The target was phosphoribosyl-ATP pyrophosphatase from Deferribacterales.

Target sequence: MNVEIIEKLVEVVRERKANPSDNSYTCQLLNGGSNKIIKKLGEENAELIKAILTEDDKDVAGETADLLYHLIVALEFRNVQFEDVLGVLQERFGKSGIRK

Starting nanobody, numbered sequentially along the chain: EVQLLESGGGEVQPGGSLRLSCAASGFTFSKFWMSWYRQAPGKQREWVSTIEKDGDTNYAESVKGRFTISRDNAKNTLYLQMSSLRAEDTAVYYCAAIYVRSGDFDITDPAVADYWGQGTLVTVKP

Folding the sequences together gives this model.
């Protein structure tokens, strides 16, 4: 499983936030603020739920990718590091029914 | 088959108004972003405006405040209301459809468009 593309997405969003580009979609989301970002998150989540219920595997993967990208933008908008999310997952993995 | 058919072009005096339409068929209109581009004689095609599938809009600086993009998903139709027209607005106007959802991109780059119309001519008289 290769997760390098997730790192690259985070880096692109961080770069756009630090060095805005006039025509970047990421910059349009960040400039739109919480209202725009929350609206997009709601839309992509609904589309993923619909795809899980009624669409094929390719559509489910596509809608999942759409939601993940917008989640990364939301985290950067709030100054929450993606690494902190991974840290939470790691901590909970160690405390679950899997004792290692 | 996908079709985008522009209409509403014509001649208009400076300061006048014109409304362009783009009738879409052959794809799920409500899942696409829709854009207008224009190409003046001897120039490169340039972005005019985009409306996202949820209705959010963006405009080129040269048309902001004068042009209004809108869409009617029930009629599969894109519109461009143009007002305060100027000589530099003279161009062939193209309708474009964009299916982009999962990352950063240049919202003005014509390479992002999946489908194009044939264009409608707008002439603003000198």
């Amino acid at each position: 499983m290769n997760v390098e593309i997730i790192e690259k997405l985070v880096e692109v969003v961080r770069e756009r936030k630090a060095n805005p580009s006039d025509n970047s979609y990421t910059c349009q989301l960040l400039n739109g603020g919480s209202n725009k970002i929350i609206k997009k998150l709601g839309e992509e989540n609904a589309e993923l739920i619909k795809a899980i219920l009624t669409e094929d595997d390719k559509d489910v993967a596509g809608e999942t990718a759409d939601l993940l990208y917008h989640l990364i933008v939301a985290l950067e908008f709030r100054n929450v590091q993606f690494e902190d999310v991974l840290g939470v997952l790691q901590e909970r993995f160690g405390k679950s029914g899997i004792r290692k | 088959e996908v079709q985008l058919l522009e209409s509403g072009g014509g001649e208009v005096q400076p300061g006048g108004s014109l409304r362009l339409s783009c009738a879409a068929s052959g794809f799920t209109f409500s899942k696409f972003w829709m854009s207008w581009y224009r190409q003046a004689p001897g120039k490169q095609r340039e972005w005019v405006s985009t409306i996202e599938k949820d209705g959010d809009t963006n405009y080129a600086e040269s048309v902001k405040g004068r042009f209004t993009i809108s869409r009617d998903n029930a009629k599969n139709t894109l519109y461009l209301q143009m007002s305060s027209l100027r000589a530099e607005d003279t161009a062939v106007y193209y309708c474009a459809a964009i299916y982009v959802r999962s990352g950063d991109f240049d919202i003005t780059d014509p390479a992002v468009a999946d489908y194009w119309g044939q264009g409608t001519l707008v002439t603003v008289k000198p």

All complexes described here were modeled, and every binding outcome is a prediction drawn from them rather than a measurement.

The first mutant, N58D in CDR2 with S102N in CDR3, scored below the starting design. Asp58 formed a hydrogen bond to the target's Gln28, but Asn102 no longer rested against the target's Asp66 as serine had, and bonded to it only through the backbone. The binder's Lys53 also lost its salt bridge to Glu47. The starting design remained the current lead.

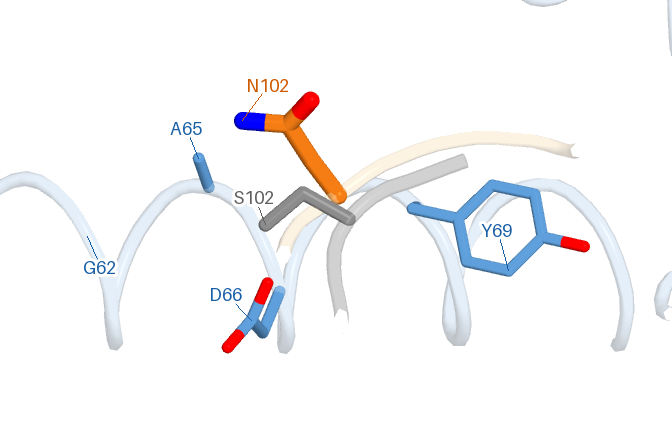
S102N beside target residues Gly62, Ala65, Asp66 and Tyr69, with the old side chain in gray, the new one in orange and the target's residues in blue. Only one of the repeated predictions is pictured each time, with dashes for its possible hydrogen bonds; some don't hold up in repeat predictions, and the text doesn't count them.

Pairing D56N in CDR2 with S102M gave a large predicted loss. Asp56 had formed salt bridges with the target's Lys36 and Lys39, which a neutral amide cannot do, and methionine may have been too bulky beside the target's Ala65 and Asp66. The mutant could not be placed reliably on the target, so both explanations are tentative.

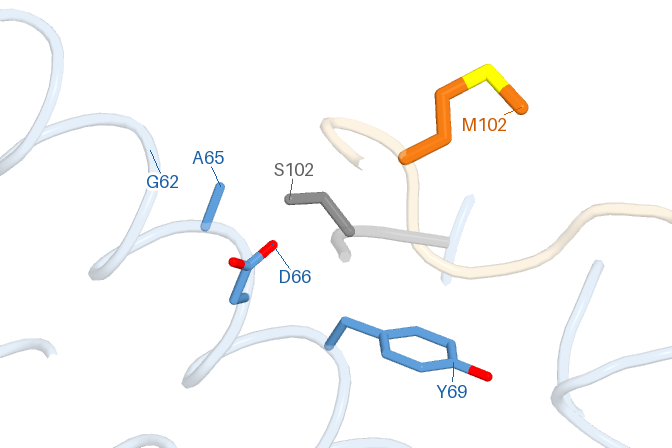
S102M with target residues Gly62, Ala65, Asp66 and Tyr69.

Predicted binding was weaker with the CDR3 mutations G103V and F105W. Valine reached the target's Leu9, while tryptophan merely reproduced phenylalanine's packing and backbone hydrogen bond with Tyr25. Elsewhere in the binder, Asn58 gained a hydrogen bond to Gln28 and Lys53 parted from Glu47. These contacts did not single out a cause.

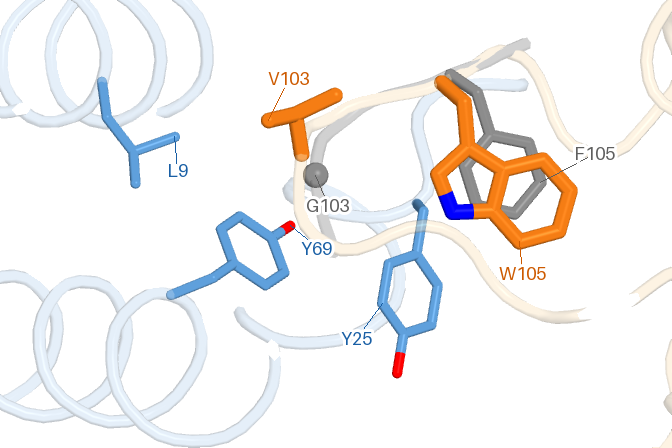
F105W and G103V near the target's Leu9, Tyr25 and Tyr69.

D54K in CDR2, together with S102G, was computed to be favorable. Asp54 had paired with the target's Lys39 and Lys40 but lay close to the like-charged Glu43. Lys54 instead lay against Glu43 and formed a salt bridge with Glu47, plausibly replacing repulsion with attraction. Gly102 bonded to the target's Asp66 through its backbone. The binder's Lys31 gained a salt bridge to Glu63 and its Asn58 a hydrogen bond to Gln28, although Lys53 let go of Glu47. Neither mutation was tested alone, and both entered the current lead.

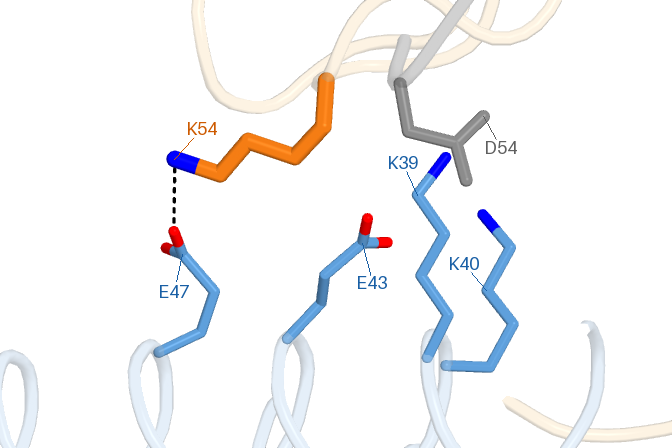
D54K among target residues Lys39, Lys40, Glu43 and Glu47.

The combination of E52L in CDR2 and R101N in CDR3 was expected to reduce affinity. Leu52 met the target's Tyr25 but gave up glutamate's salt bridges to Lys36 and Lys40, probably a poor exchange. Position 101 made little contact before or after, and a new salt bridge from the binder's Lys53 to Asp66 did not compensate.

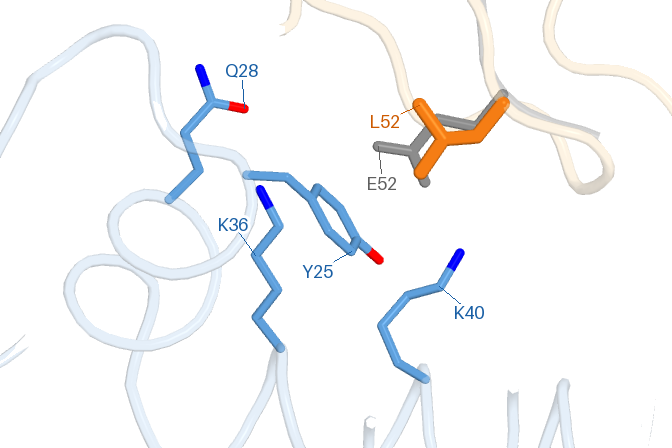
E52L with the target's Tyr25, Gln28, Lys36 and Lys40.

N58D with G103H scored below the current lead. Asp58 kept the hydrogen bond to the target's Gln28, and His103, like glycine, only grazed Leu9, Tyr25 and Tyr69. The contacts left this loss unexplained.

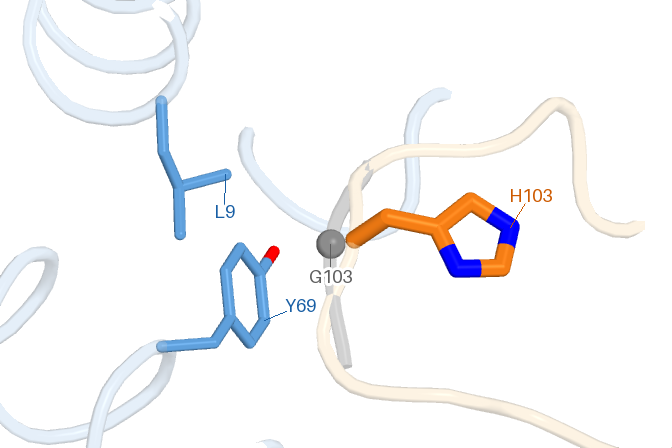
G103H beside target residues Leu9 and Tyr69.

E52Q and the CDR3 mutation D104P produced a predicted loss. Gln52 offered a hydrogen bond to the target's Lys40 in place of the salt bridges. Asp104 had paired with the target's Arg16 and hydrogen-bonded to Ser24, Thr26 and the backbone of Tyr25 and Thr26, whereas proline made nonpolar contacts with Leu9, Val12 and Tyr69. The binder's Tyr99 gained a hydrogen bond to Asp59, and its Lys53 separated from Glu44. The lost charge pairs and polar network probably outweighed the new contacts.

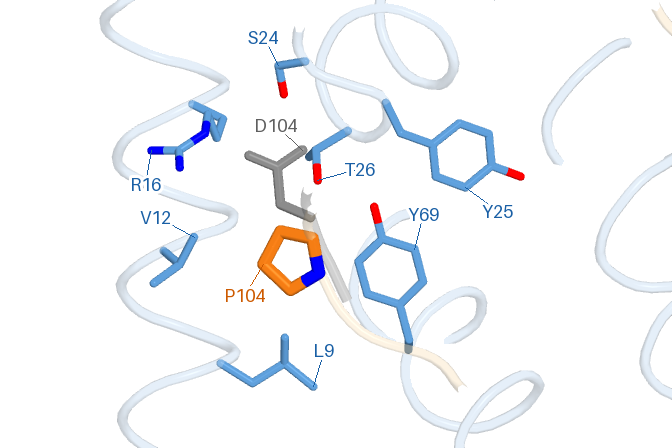
D104P with target residues Leu9, Val12, Arg16, Ser24, Tyr25, Thr26 and Tyr69.

With I98L and D114N, both in CDR3, predicted binding was stronger, and this mutant became the current lead. Neither position touched the target consistently before or after. However, the binder's Arg101 gained salt bridges to Glu63 and Asp66, and its Lys53 also paired with Asp66. The effect may have been indirect, through a shift in the loop or the removal of a negative charge from a binder facing acidic residues.

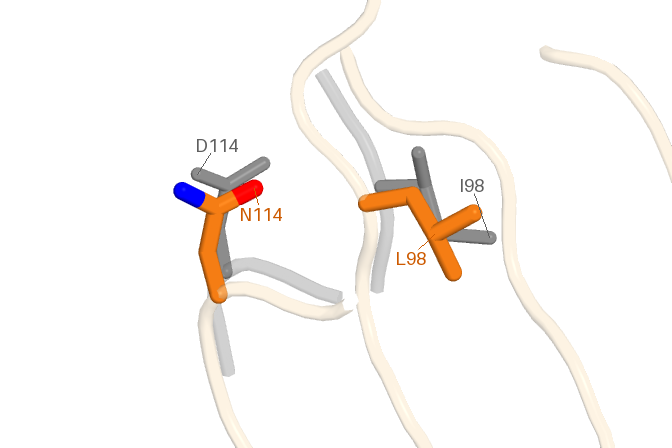
I98L and D114N, with no target residue near enough to be drawn.

The CDR3 mutations V100L and G103L were computed to be strongly unfavorable. Position 100 stayed in marginal contact with the target's Asp66, and Leu103 only brushed Leu9 and Tyr69, much as glycine had. Strain within the loop was possible, but the contacts did not account for so large a loss.

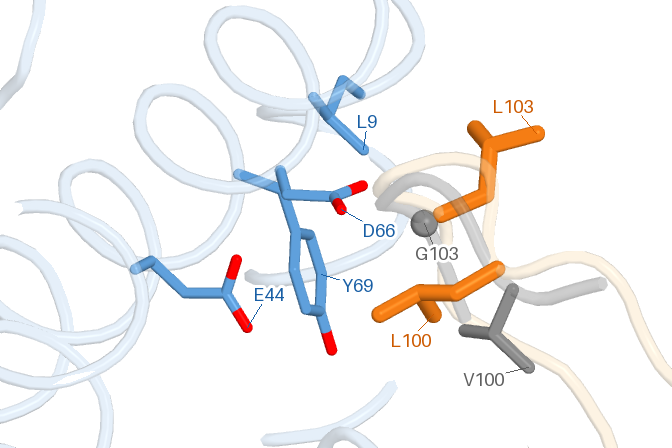
G103L and V100L with the target's Leu9, Glu44, Asp66 and Tyr69.

W33F in CDR1 with V100I gave a predicted gain, and both were carried into the current lead. Phe33 lay against the target's Tyr25 as tryptophan had, Ile100 remained at the fringe of Asp66, and the binder's Lys53 lost a salt bridge to Glu63. No new contact explained the gain. Isoleucine, unlike leucine, retains valine's branching near the backbone, which may have suited the loop.

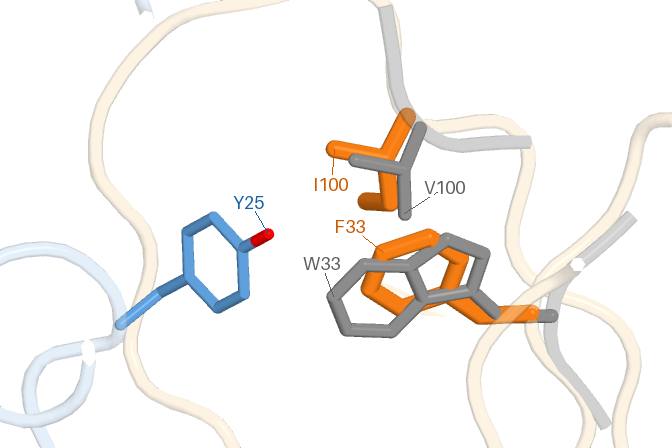
W33F and V100I with the target's Tyr25.

A mutant carrying E52L and F105Y scored below the current lead. Leucine again removed the salt bridges to the target's Lys36 and Lys40, while Tyr105 engaged Tyr25 just as phenylalanine had. The binder's Phe33, Asp56 and Asn58 also lost their respective contacts with Tyr25, Lys36 and Gln28, suggesting a wider disturbance.

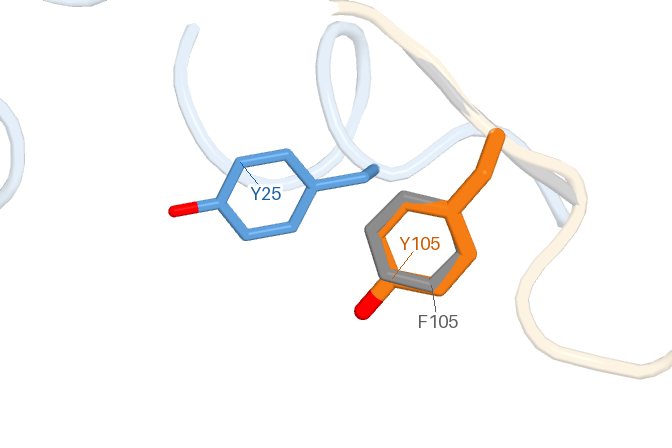
F105Y beside the target's Tyr25.

E52F with I100N was expected to reduce affinity sharply. Phe52 traded the salt bridges to the target's lysines for packing against Tyr25, and Asn100 made no lasting contact. In addition, the binder's Asp56 parted from Lys36 and its Arg101 from Gly62. A hydrophobic group again seemed a poor substitute for Glu52, and a polar residue at 100 may have unsettled CDR3.

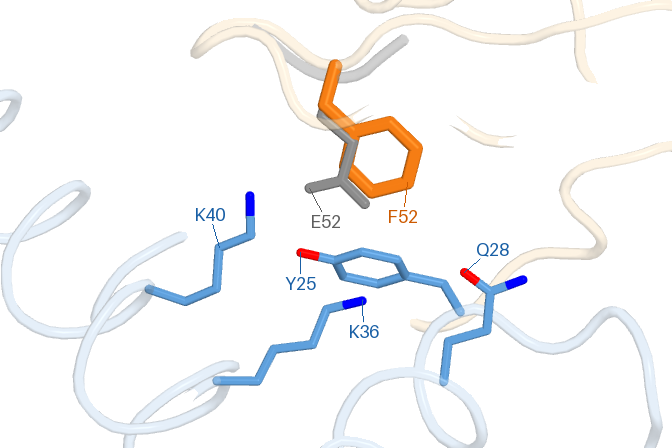
E52F among target residues Tyr25, Gln28, Lys36 and Lys40.

For K53R in CDR2 with G103P, predicted binding was far weaker. Lys53 had paired with the target's Glu44 and Asp66, whereas arginine paired with Glu44, Glu47 and Glu63. Pro103 touched the target only lightly, but its neighbor Gly102 lost the backbone hydrogen bond to Asp66, and Arg101 lost its salt bridge to Glu63. Proline's rigid backbone may have distorted the loop, although arginine could also have contributed.

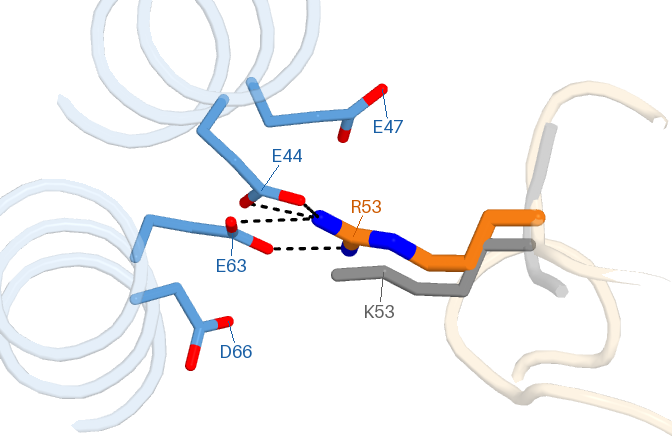
K53R with the target's Glu44, Glu47, Glu63 and Asp66.

K54R and G103N left predicted binding essentially unchanged, and the current lead was retained. Arg54 preserved lysine's packing against the target's Glu43 and Glu47 and its salt bridge to the latter, consistent with either positive side chain serving there. Asn103 settled against the target's Leu9, so glycine was not indispensable, at least in this pairing.

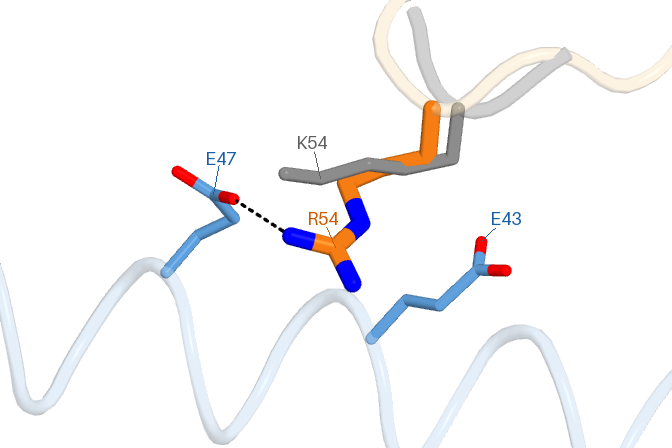
K54R beside target residues Glu43 and Glu47.

K31Y in CDR1, combined with F105Y, scored far below the current lead. Tyr31 replaced salt bridges to the target's Glu55 and Glu63 with hydrogen bonds and packing at Glu55 and Asp59, probably a poorer match for this acidic patch. Tyr105 kept its contacts with Tyr25. As in the earlier F105Y mutant, however, the binder's Phe33 came away from Tyr25 and its Asp56 from Lys36, so the added hydroxyl may have shared the blame.

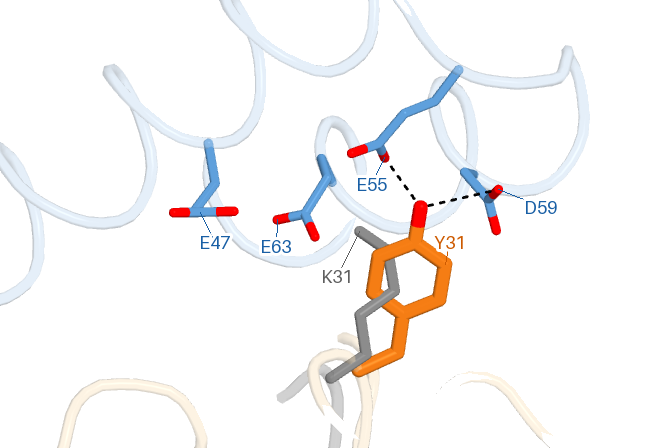
K31Y with target residues Glu47, Glu55, Asp59 and Glu63.

D56T and the CDR3 mutation I107L were computed to be unfavorable. Leu107 maintained isoleucine's backbone hydrogen bond to the target's Asn23 and its packing against Tyr25 and Gln28. Thr56 made only glancing contacts where aspartate had paired with the target's Lys36, Lys39 and Lys40, making it the likelier cause. The binder's Asn58 also lost its hydrogen bond to Gln28.

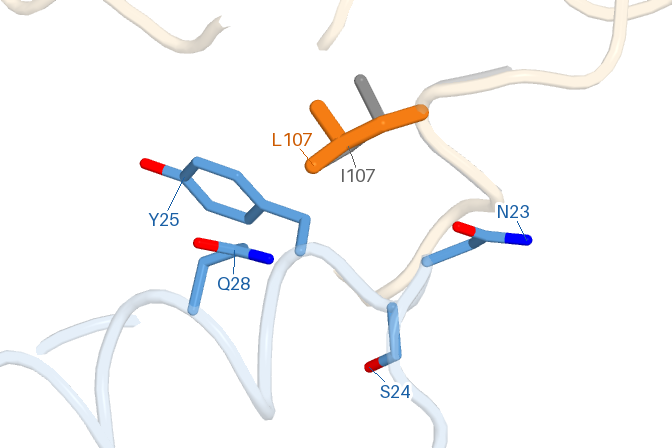
I107L near the target's Asn23, Ser24, Tyr25 and Gln28.

The best design overall carried W33F, D54K, I98L, V100I, S102G and D114N, and its predicted binding was far stronger than that of the starting nanobody, with a confidently modeled interface.

Final sequence: EVQLLESGGGEVQPGGSLRLSCAASGFTFSKFFMSWYRQAPGKQREWVSTIEKKGDTNYAESVKGRFTISRDNAKNTLYLQMSSLRAEDTAVYYCAALYIRGGDFDITDPAVANYWGQGTLVTVKP

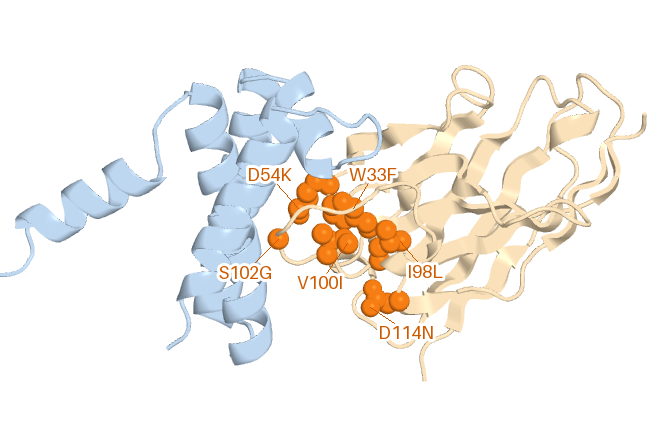
The final complex, with the target in pale blue, the binder in pale orange and the side chains that differ from the start as orange spheres.

The predictions favored a binder that matched the target's charges patch by patch. Acidic side chains at binder positions 52 and 56 met the basic cluster of Lys36, Lys39 and Lys40. Positive side chains at 31, 53, 54 and 101 met the acidic surface of Glu44, Glu47, Glu55, Glu63 and Asp66. The binder's Phe33, Phe105 and Ile107 supplied hydrophobic packing around the target's Tyr25, while Asp104 tied CDR3 to the target's Arg16 and the segment from Ser24 to Thr26. The favored loop also had glycine at 102, a beta-branched hydrophobic residue at 100, and Leu98 and Asn114 away from the interface.

Because mutations came in pairs, preferences at single positions remain inferences. With that caution, the predictions disfavored removing the charge at binder positions 31, 52, 56 or 104, enlarging residue 102, replacing Phe105 with tyrosine or tryptophan, and placing valine, leucine, histidine or proline at 103.